Q: The target is a DUF3168 domain-containing protein from Hyphomonadaceae, possibly just one domain: MSAQHALEDELKRALSDDTNIASAFGTPLRFVTGSEDRAAYPFIRALRHETRPDAPNADGLLDHRISLEIFSRSGGREEAMRLIGLIADALRAAELSPSGHHLILFHPVFSDVFLRPDGTTFRGLLRFRALSEPASLV

The starting design is a 65-residue minibinder: MTEEERGKLVESILADIRAILKKGGDITFTIYKRNPEKIRNESAKLLVKELEAEIEELKKEKEAA

The predicted pose of the binder on its target:
């Protein structure tokens, strides 16, 4: 399993296990990975996962940038900001153990809230940084 | 990784942390690691040590201000 896949699965698991996230985003968790806009509001979307280097090096150490979004149509900007906070708090509190990898570092980079062009949907964006290594060498 | 590569990575991470602090963010969850003793890569162990030292200095500066 790639480091990207393992980390994404673990983030989804951690969010799914959080009571406040479940209350806000549903059970099963309203978490989408494509450009699908048909999920009920509010929902979470996995937008982007970048790694450096792009190819494995001798160390196996990977520097990740992960972007998550939320979409909300009620409670205005304040609700979108609250939902972003719930995600940040859940991931901070979680014991993140990606399968087959050691998560060395995980922290937020930034968050922001935008009103979409439709004038009714708020889009929250969160970006995290992570470092990982394989749990074992070949 | 080389010492130069590690230094650049440390500075990059500290830049992220300083940006969070400038916006009044909470530094207490800035670095997440489960167990430094389980980290296999020696360069990553050094990176964590350097970051912890720098973050402690940032905490002291914040408290003194």
């Amino acid at each position: 399993m790639s480091a990207q896949h393992a980390l994404e699965d673990e983030l989804k698991r951690a969010l799914s296990d959080d009571t406040n996230i479940a209350s806000a985003f549903g059970t099963p968790l309203r978490f989408v990975t494509g450009s699908e806009d048909r999920a009920a509001y509010p929902f979470i979307r996995a937008l982007r996962h970048e790694t450096r280097p792009d190819a494995p090096n001798a160390d196996g150490l990977l520097d990740h940038r992960i972007s998550l979004e939320i979409f909300s149509r009620s409670g205005g900007r304040e609700e979108a900001m609250r939902l972003i906070g719930l995600i940040a708090d859940a991931l901070r509190a979680a014991e993140l153990s990606p399968s087959g990898h050691h998560l060395i570092l995980f922290h937020p980079v930034f968050s922001d809230v935008f009103l979409r062009p439709d004038g009714t949907t708020f889009r929250g964006l969160l970006r995290f940084r992570a470092l990982s290594e394989p749990a074992s060498l070949v | 990784m080389t010492e130069e590569e590690r230094g650049k990575l440390v500075e990059s991470i500290l830049a992220d942390i300083r940006a969070i602090l400038k916006k009044g963010g909470d530094i207490t969850f800035t670095i997440y690691k489960r167990n430094p003793e389980k980290i296999r890569n020696e360069s990553a162990k050094l990176l964590v040590k350097e970051l912890e030292a720098e973050i402690e200095e940032l905490k002291k500066e914040k408290e003194a201000a």

Where do they meet?

A: Mostly along target strands carrying hydrophobic Ile104, Leu105, Pro108 and Leu131, beside His107 and positively charged Arg129. The binder contributes two helices and the long loop between them. Every residue named here from 59 upward is the target's, and the rest are the binder's. All structures and binding outcomes are computed, not measured.

Q: What does Phe29Glu/Lys38Asp do?

A: In the loop, Phe29 rests on target Arg92 and Pro108, and Lys38's backbone hydrogen-bonds to His102. The mutant is predicted to bind better and becomes the parent sequence. Neither new residue makes much contact, but Ile27, Ile31 and Tyr32 gain packing, so the loop may settle more favorably.

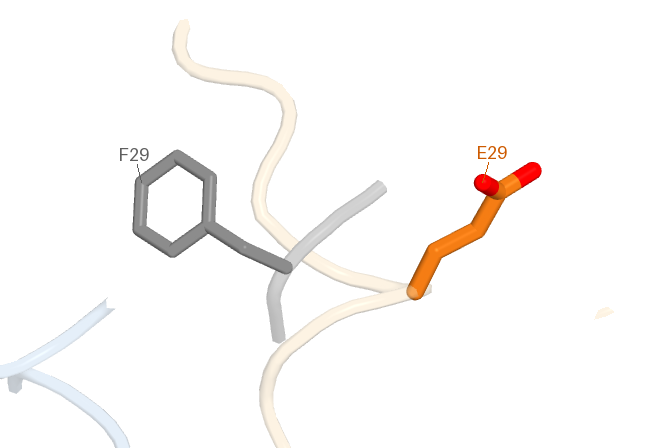
Phe29Glu is overlaid with the old side chain gray and the new orange; target residues, blue in close-ups, are too distant to appear. Only one of the repeated predictions is pictured each time, with dashes for its possible hydrogen bonds; the text goes by what most predictions agree on, which may be fewer bonds.

Q: And Asp16Glu/Asn35Lys?

A: Asp16, in the first helix, touches target His107 and Val109 and forms a salt bridge with Arg129; loop residue Asn35 has no lasting contact. This mutant comes out ahead in the prediction, and both changes stay. Glu16 keeps those contacts and adds packing against Arg129, while Lys35 remains free. Glutamate's longer reach may help, though its effect isn't isolated.

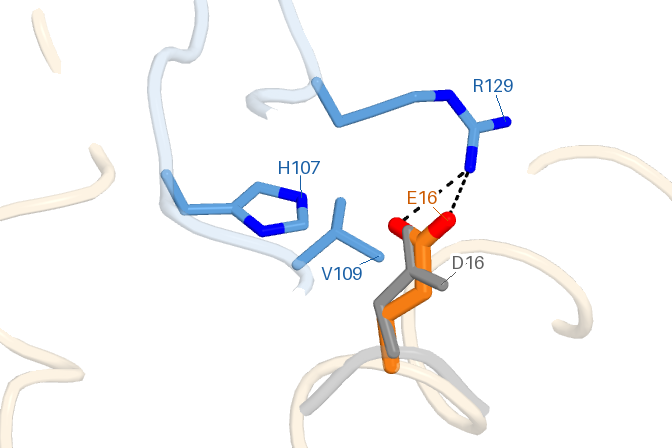
Asp16Glu is shown with target His107, Val109 and Arg129.

Q: What about Ile17Leu/Arg34Lys?

A: Helical Ile17 touches target His107, and the loop's Arg34 packs against and hydrogen-bonds to His102. Predicted binding is weaker. Leu17 still meets His107; Lys34 gains contact with Ile104 but drops the His102 bond, and binder Ala44 leaves Leu61. Those losses may outweigh the gain.

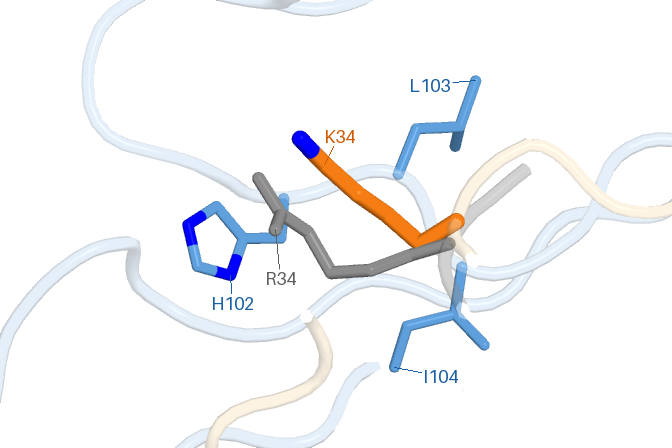
Arg34Lys is shown with target His102, Leu103 and Ile104.

Q: How does Ile13Trp/Arg34Trp fare?

A: Ile13, in the first helix, grazes target Leu105, His107, Arg129 and Leu131, while Arg34 holds His102. The mutant is predicted to bind far worse, with no reliable placement. Tryptophan may be too bulky at either site.

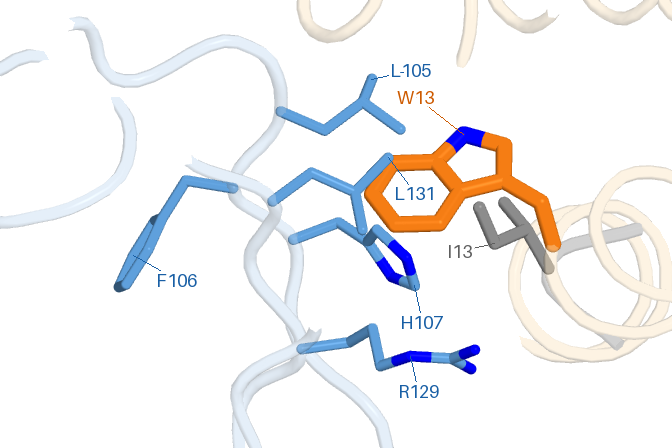
Ile13Trp is overlaid near target Leu105, His107 and Leu131.

Q: And Glu16Phe/Asn41Arg?

A: Glu16 pairs with target Arg129, and loop residue Asn41 hydrogen-bonds to Asp59 and Glu133. This comes out far behind in the prediction. Its position is uncertain, but phenylalanine cannot form the salt bridge, a plausible cost.

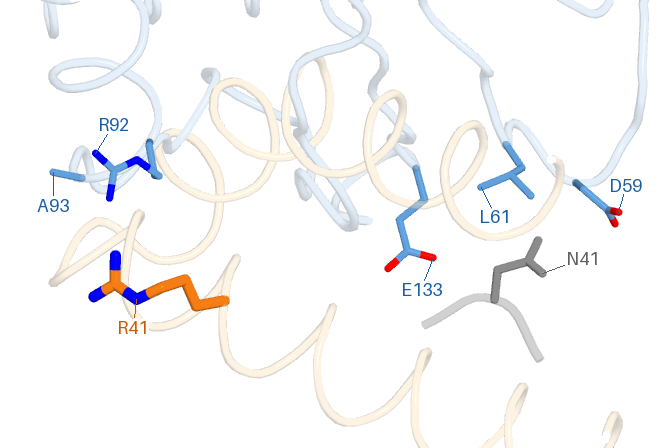
Asn41Arg is overlaid near target Asp59, Leu61 and Glu133.

Q: What happens with Ser12Trp/Glu16Leu?

A: Ser12 hydrogen-bonds to target Arg129, a helical turn from Glu16's salt bridge. Much weaker binding is predicted, without a dependable pose. Removing both polar partners probably leaves Arg129 poorly accommodated.

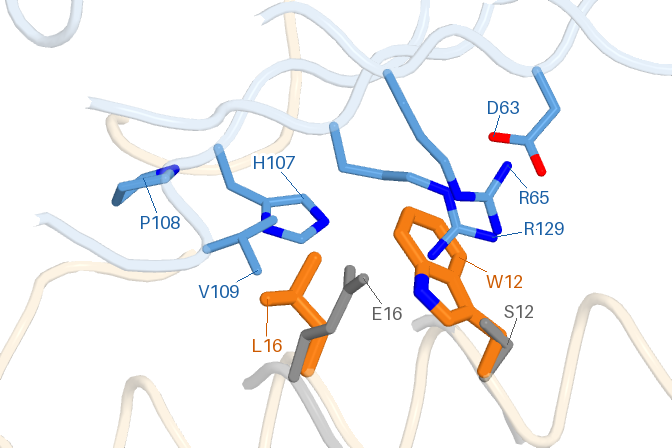
Ser12Trp/Glu16Leu is overlaid near target His107, Val109 and Arg129.

Q: And Leu9Arg/Arg40Phe?

A: Helical Leu9 lies against target Leu131; the loop's Arg40 hydrogen-bonds to Glu133 and Pro134 and touches Ser136 and Leu137. The mutant is predicted to bind far worse. The binder shifts, Arg9 meets Leu61, and Phe40 finds no stable partner. Charging a hydrophobic contact and losing a loop anchor could both contribute.

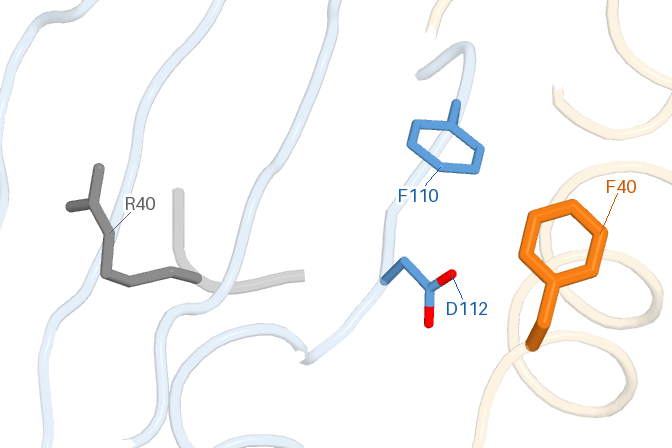
Arg40Phe is overlaid near target Phe110 and Asp112.

Q: What about Ile17Tyr/Lys33Tyr?

A: Ile17 touches target His107. Lys33, in the loop, contacts Leu103, Leu105 and Phe106 and hydrogen-bonds to the backbones of Arg92 and Ile104. The mutant is predicted to bind more tightly and becomes the parent sequence. Tyr17 meets His107, and Tyr33 meets Leu105. Glu16 trades packing for a hydrogen bond with His107, Glu29's backbone bonds to Arg92, and Thr30 leaves Arg92 to replace Ile20 on Pro108. The benefit may lie in this wider rearrangement.

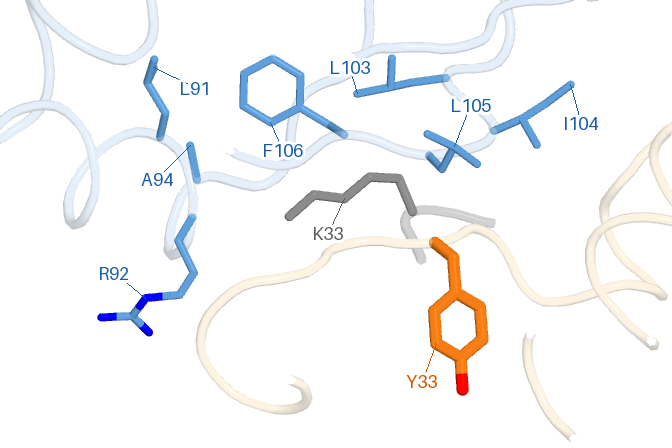
Lys33Tyr is shown with target Arg92 and Leu103 through Phe106.

Q: And Tyr33Phe/Arg34Ile?

A: Tyr33 touches target Leu105; Arg34 now lies along His102 and Ile104, bonding to the backbones of Leu103 and Ile104. The pair comes out behind in the prediction. Most contacts survive, but the Leu103 bond and binder Ala44's contact with Leu61 disappear, which may explain the decline.

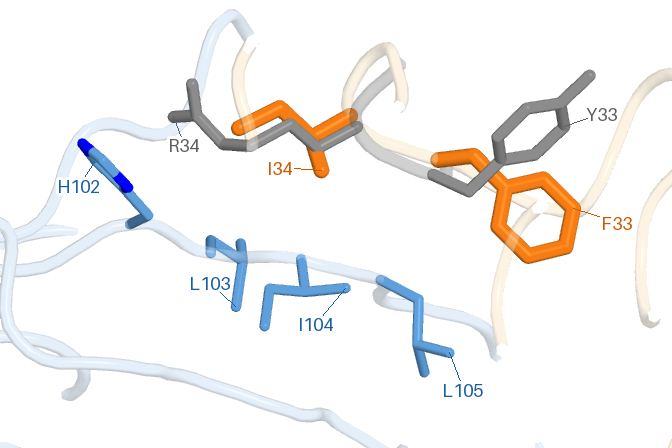
Tyr33Phe/Arg34Ile is shown with target His102 through Leu105.

Q: How about Ile13Lys/Glu16His?

A: Ile13 now rests on target Leu105, and Glu16 engages His107, Val109 and Arg129. Predicted binding is far weaker, with no trustworthy pose. Adding positive charge while removing an acid probably suits Arg129's surroundings poorly.

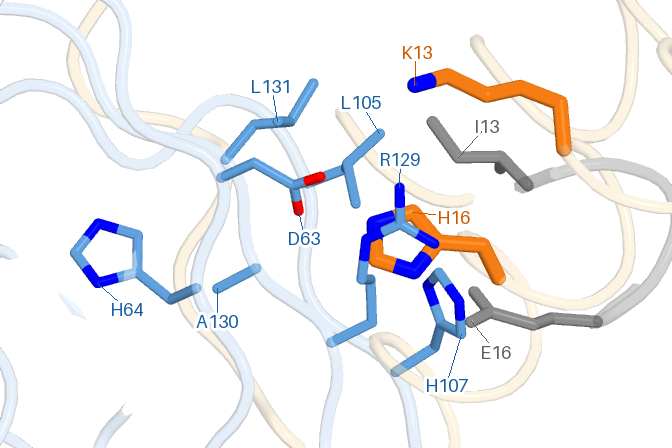
Ile13Lys/Glu16His is overlaid near target Leu105, His107 and Arg129.

Q: And Leu9Tyr/Glu16Val?

A: Leu9 covers target Leu131, while Glu16 bonds to His107 and Arg129. The prediction puts this mutant far behind. The binder moves, leaving Tyr9 unengaged and Val16 against Ile104, Leu105 and Leu131. The salt bridge may help keep the helix in register.

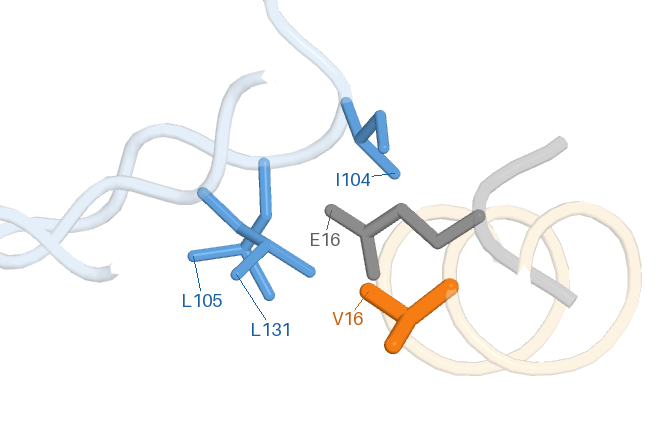
Glu16Val is overlaid near target Ile104, Leu105 and Leu131.

Q: What does Leu9Phe/Arg34His do?

A: Leu9 touches target Leu131, and Arg34 holds His102 through Ile104. The mutant is predicted to bind much more weakly. Phe9 reaches Asp63, Arg129 and Leu131, but His34 only brushes the strand, and Glu16 loses its His107 bond. The extra packing apparently cannot offset the lost hydrogen bonds.

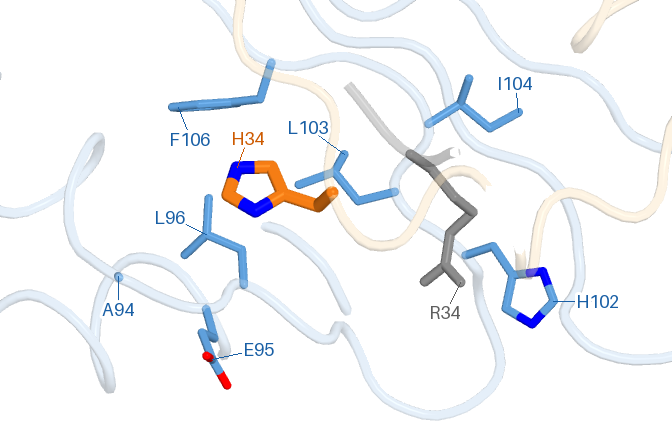
Arg34His is shown with target His102, Leu103 and Ile104.

Q: And Thr30Leu/Asn41Ile?

A: In the loop, Thr30 touches target Pro108, and Asn41's backbone bonds to Glu133. Far worse binding is predicted. The placement is too uncertain for contacts to explain why.

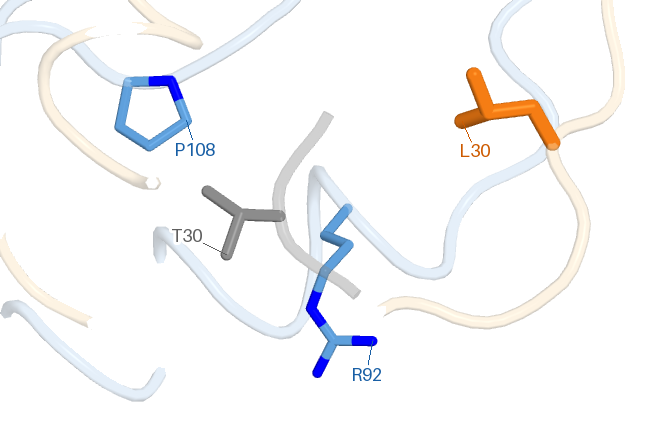
Thr30Leu is overlaid near target Arg92 and Pro108.

Q: What about Ile20Phe/Ile39Lys?

A: Helical Ile20 skims target Pro108, and the loop's Ile39 sits on Ile104. This comes out far behind in the prediction. In a shifted pose, Phe20 contacts Pro108, Val109 and Phe110, while Lys39 merely grazes Leu137. Losing the hydrophobic partner for Ile104 may matter, as may the ring's bulk.

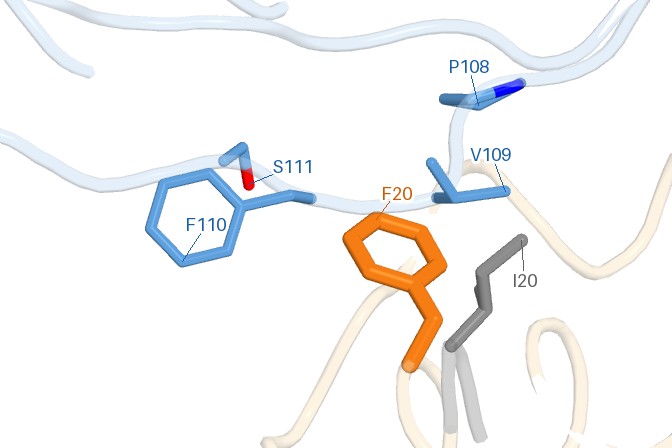
Ile20Phe is overlaid near target Pro108 through Ser111.

Q: And Ile31Leu/Tyr32Met?

A: Ile31 touches target His107; Tyr32 nestles among Leu103, Leu105 and Phe106, hydrogen-bonding to the strand's backbone. The mutant is predicted to bind far more weakly. Both replacements make only glancing contact, suggesting that this loop segment needs shape as well as hydrophobicity.

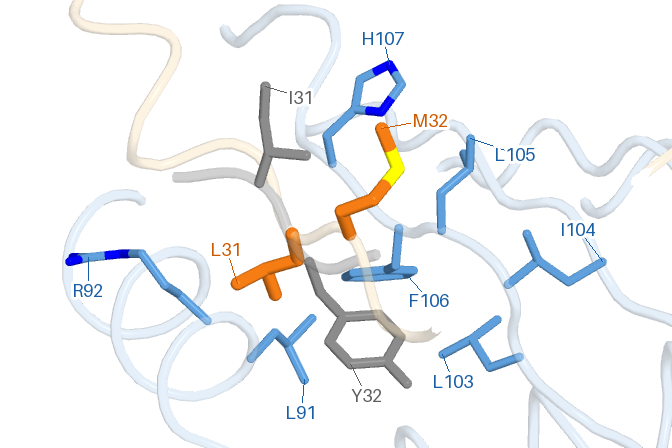
Ile31Leu/Tyr32Met is shown with target Leu103 through His107.

Q: How does Ile31Ala/Asp38Thr fare?

A: Ile31 meets target His107, while Asp38 hardly reaches His102 and Glu133. Predicted binding is worse. Both replacements keep the same partners, so the contacts offer no clear explanation, though alanine may bury less surface.

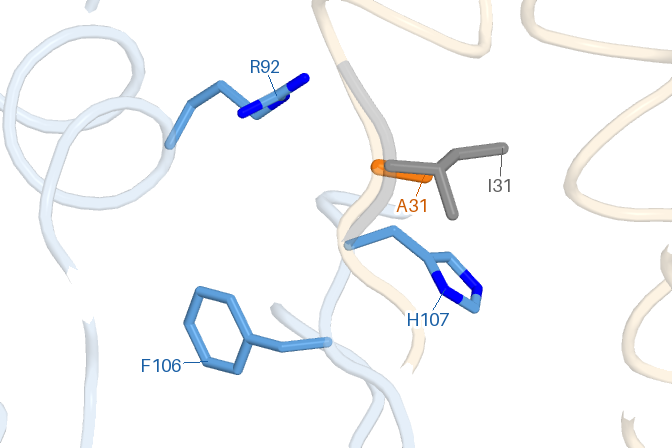
Ile31Ala is shown with target Arg92, Phe106 and His107.

Q: And Ile13Glu/Ile39Asn?

A: These isoleucines cover target Leu105 and Ile104, respectively. The mutant falls far behind in the prediction and has no credible pose. Polar side chains are probably poor partners for those hydrophobic residues.

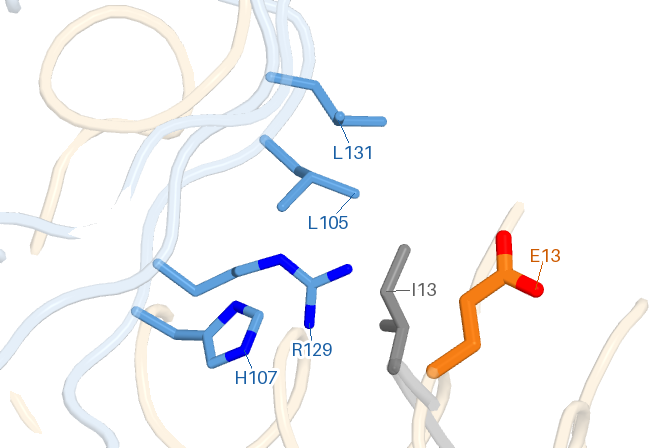
Ile13Glu is overlaid near target Leu105, Arg129 and Leu131.

Q: What happens with Arg34Asn/Arg40Ser?

A: Arg34 holds target His102 through Ile104; Arg40 touches Ser136 and Leu137, and its backbone bonds to Glu133. Much weaker binding is predicted, with the placement unresolved. The shorter side chains may lack the necessary reach.

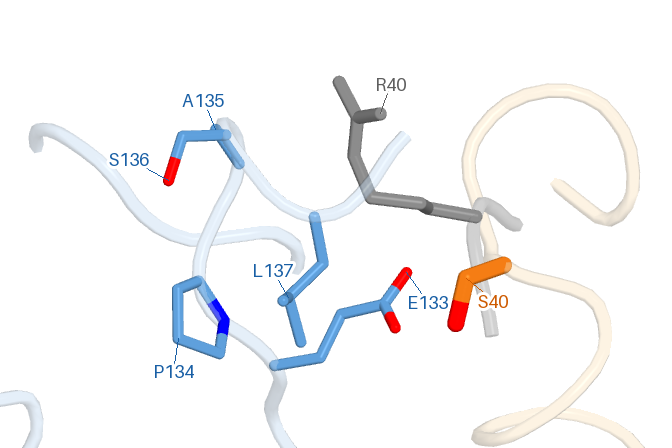
Arg40Ser is shown with target Glu133 through Leu137.

Q: And Tyr32Leu/Asn41Arg?

A: Tyr32 engages target Leu103, Leu105 and Phe106, and Asn41's backbone bonds to Glu133. The mutant is predicted to bind far worse, without a reliable pose. Leucine may not replace tyrosine's ring and hydroxyl, but Asn41Arg could also be responsible.

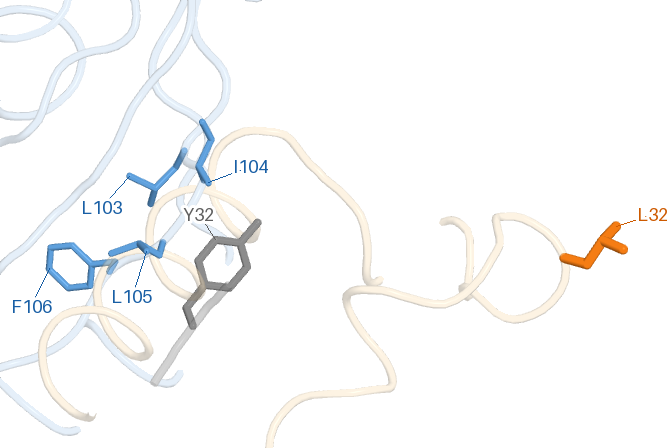
Tyr32Leu is overlaid near target Leu103 through Phe106.

Q: Which design is best overall?

A: The one carrying Asp16Glu/Ile17Tyr/Phe29Glu/Lys33Tyr/Asn35Lys/Lys38Asp, which is predicted to bind far better than the start and has a confidently modelled interface: MTEEERGKLVESILAEYRAILKKGGDITETIYYRKPEDIRNESAKLLVKELEAEIEELKKEKEAA

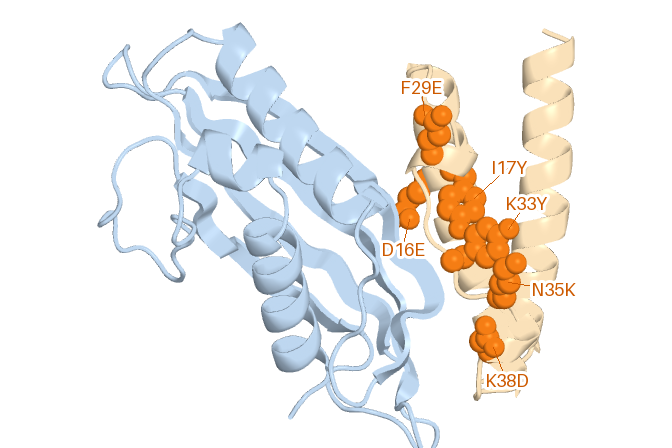
The final complex shows the target pale blue, the binder pale orange and the changed side chains as orange spheres.

Q: What does this target want from a binder?

A: On the first helix, the predictions favor an acid at 16 and serine at 12 facing target Arg129, with aliphatic Leu9 and Ile13 on Leu131 and Leu105, and Tyr17 against His107. In the loop, they favor Ile31, aromatic Tyr32 and Tyr33, and long, hydrogen-bonding Arg34 along the target's His102 to His107 strand, then hydrophobic Ile39 on Ile104, and Arg40 and Asn41 placing their backbones beside Glu133.

They disfavor losing the acid at 16, charge or large rings at 9 and 13, polar residues at 39, and replacing Tyr32, Arg34, Arg40 or Asn41. Because the changes all come in pairs, each single-position preference remains an inference.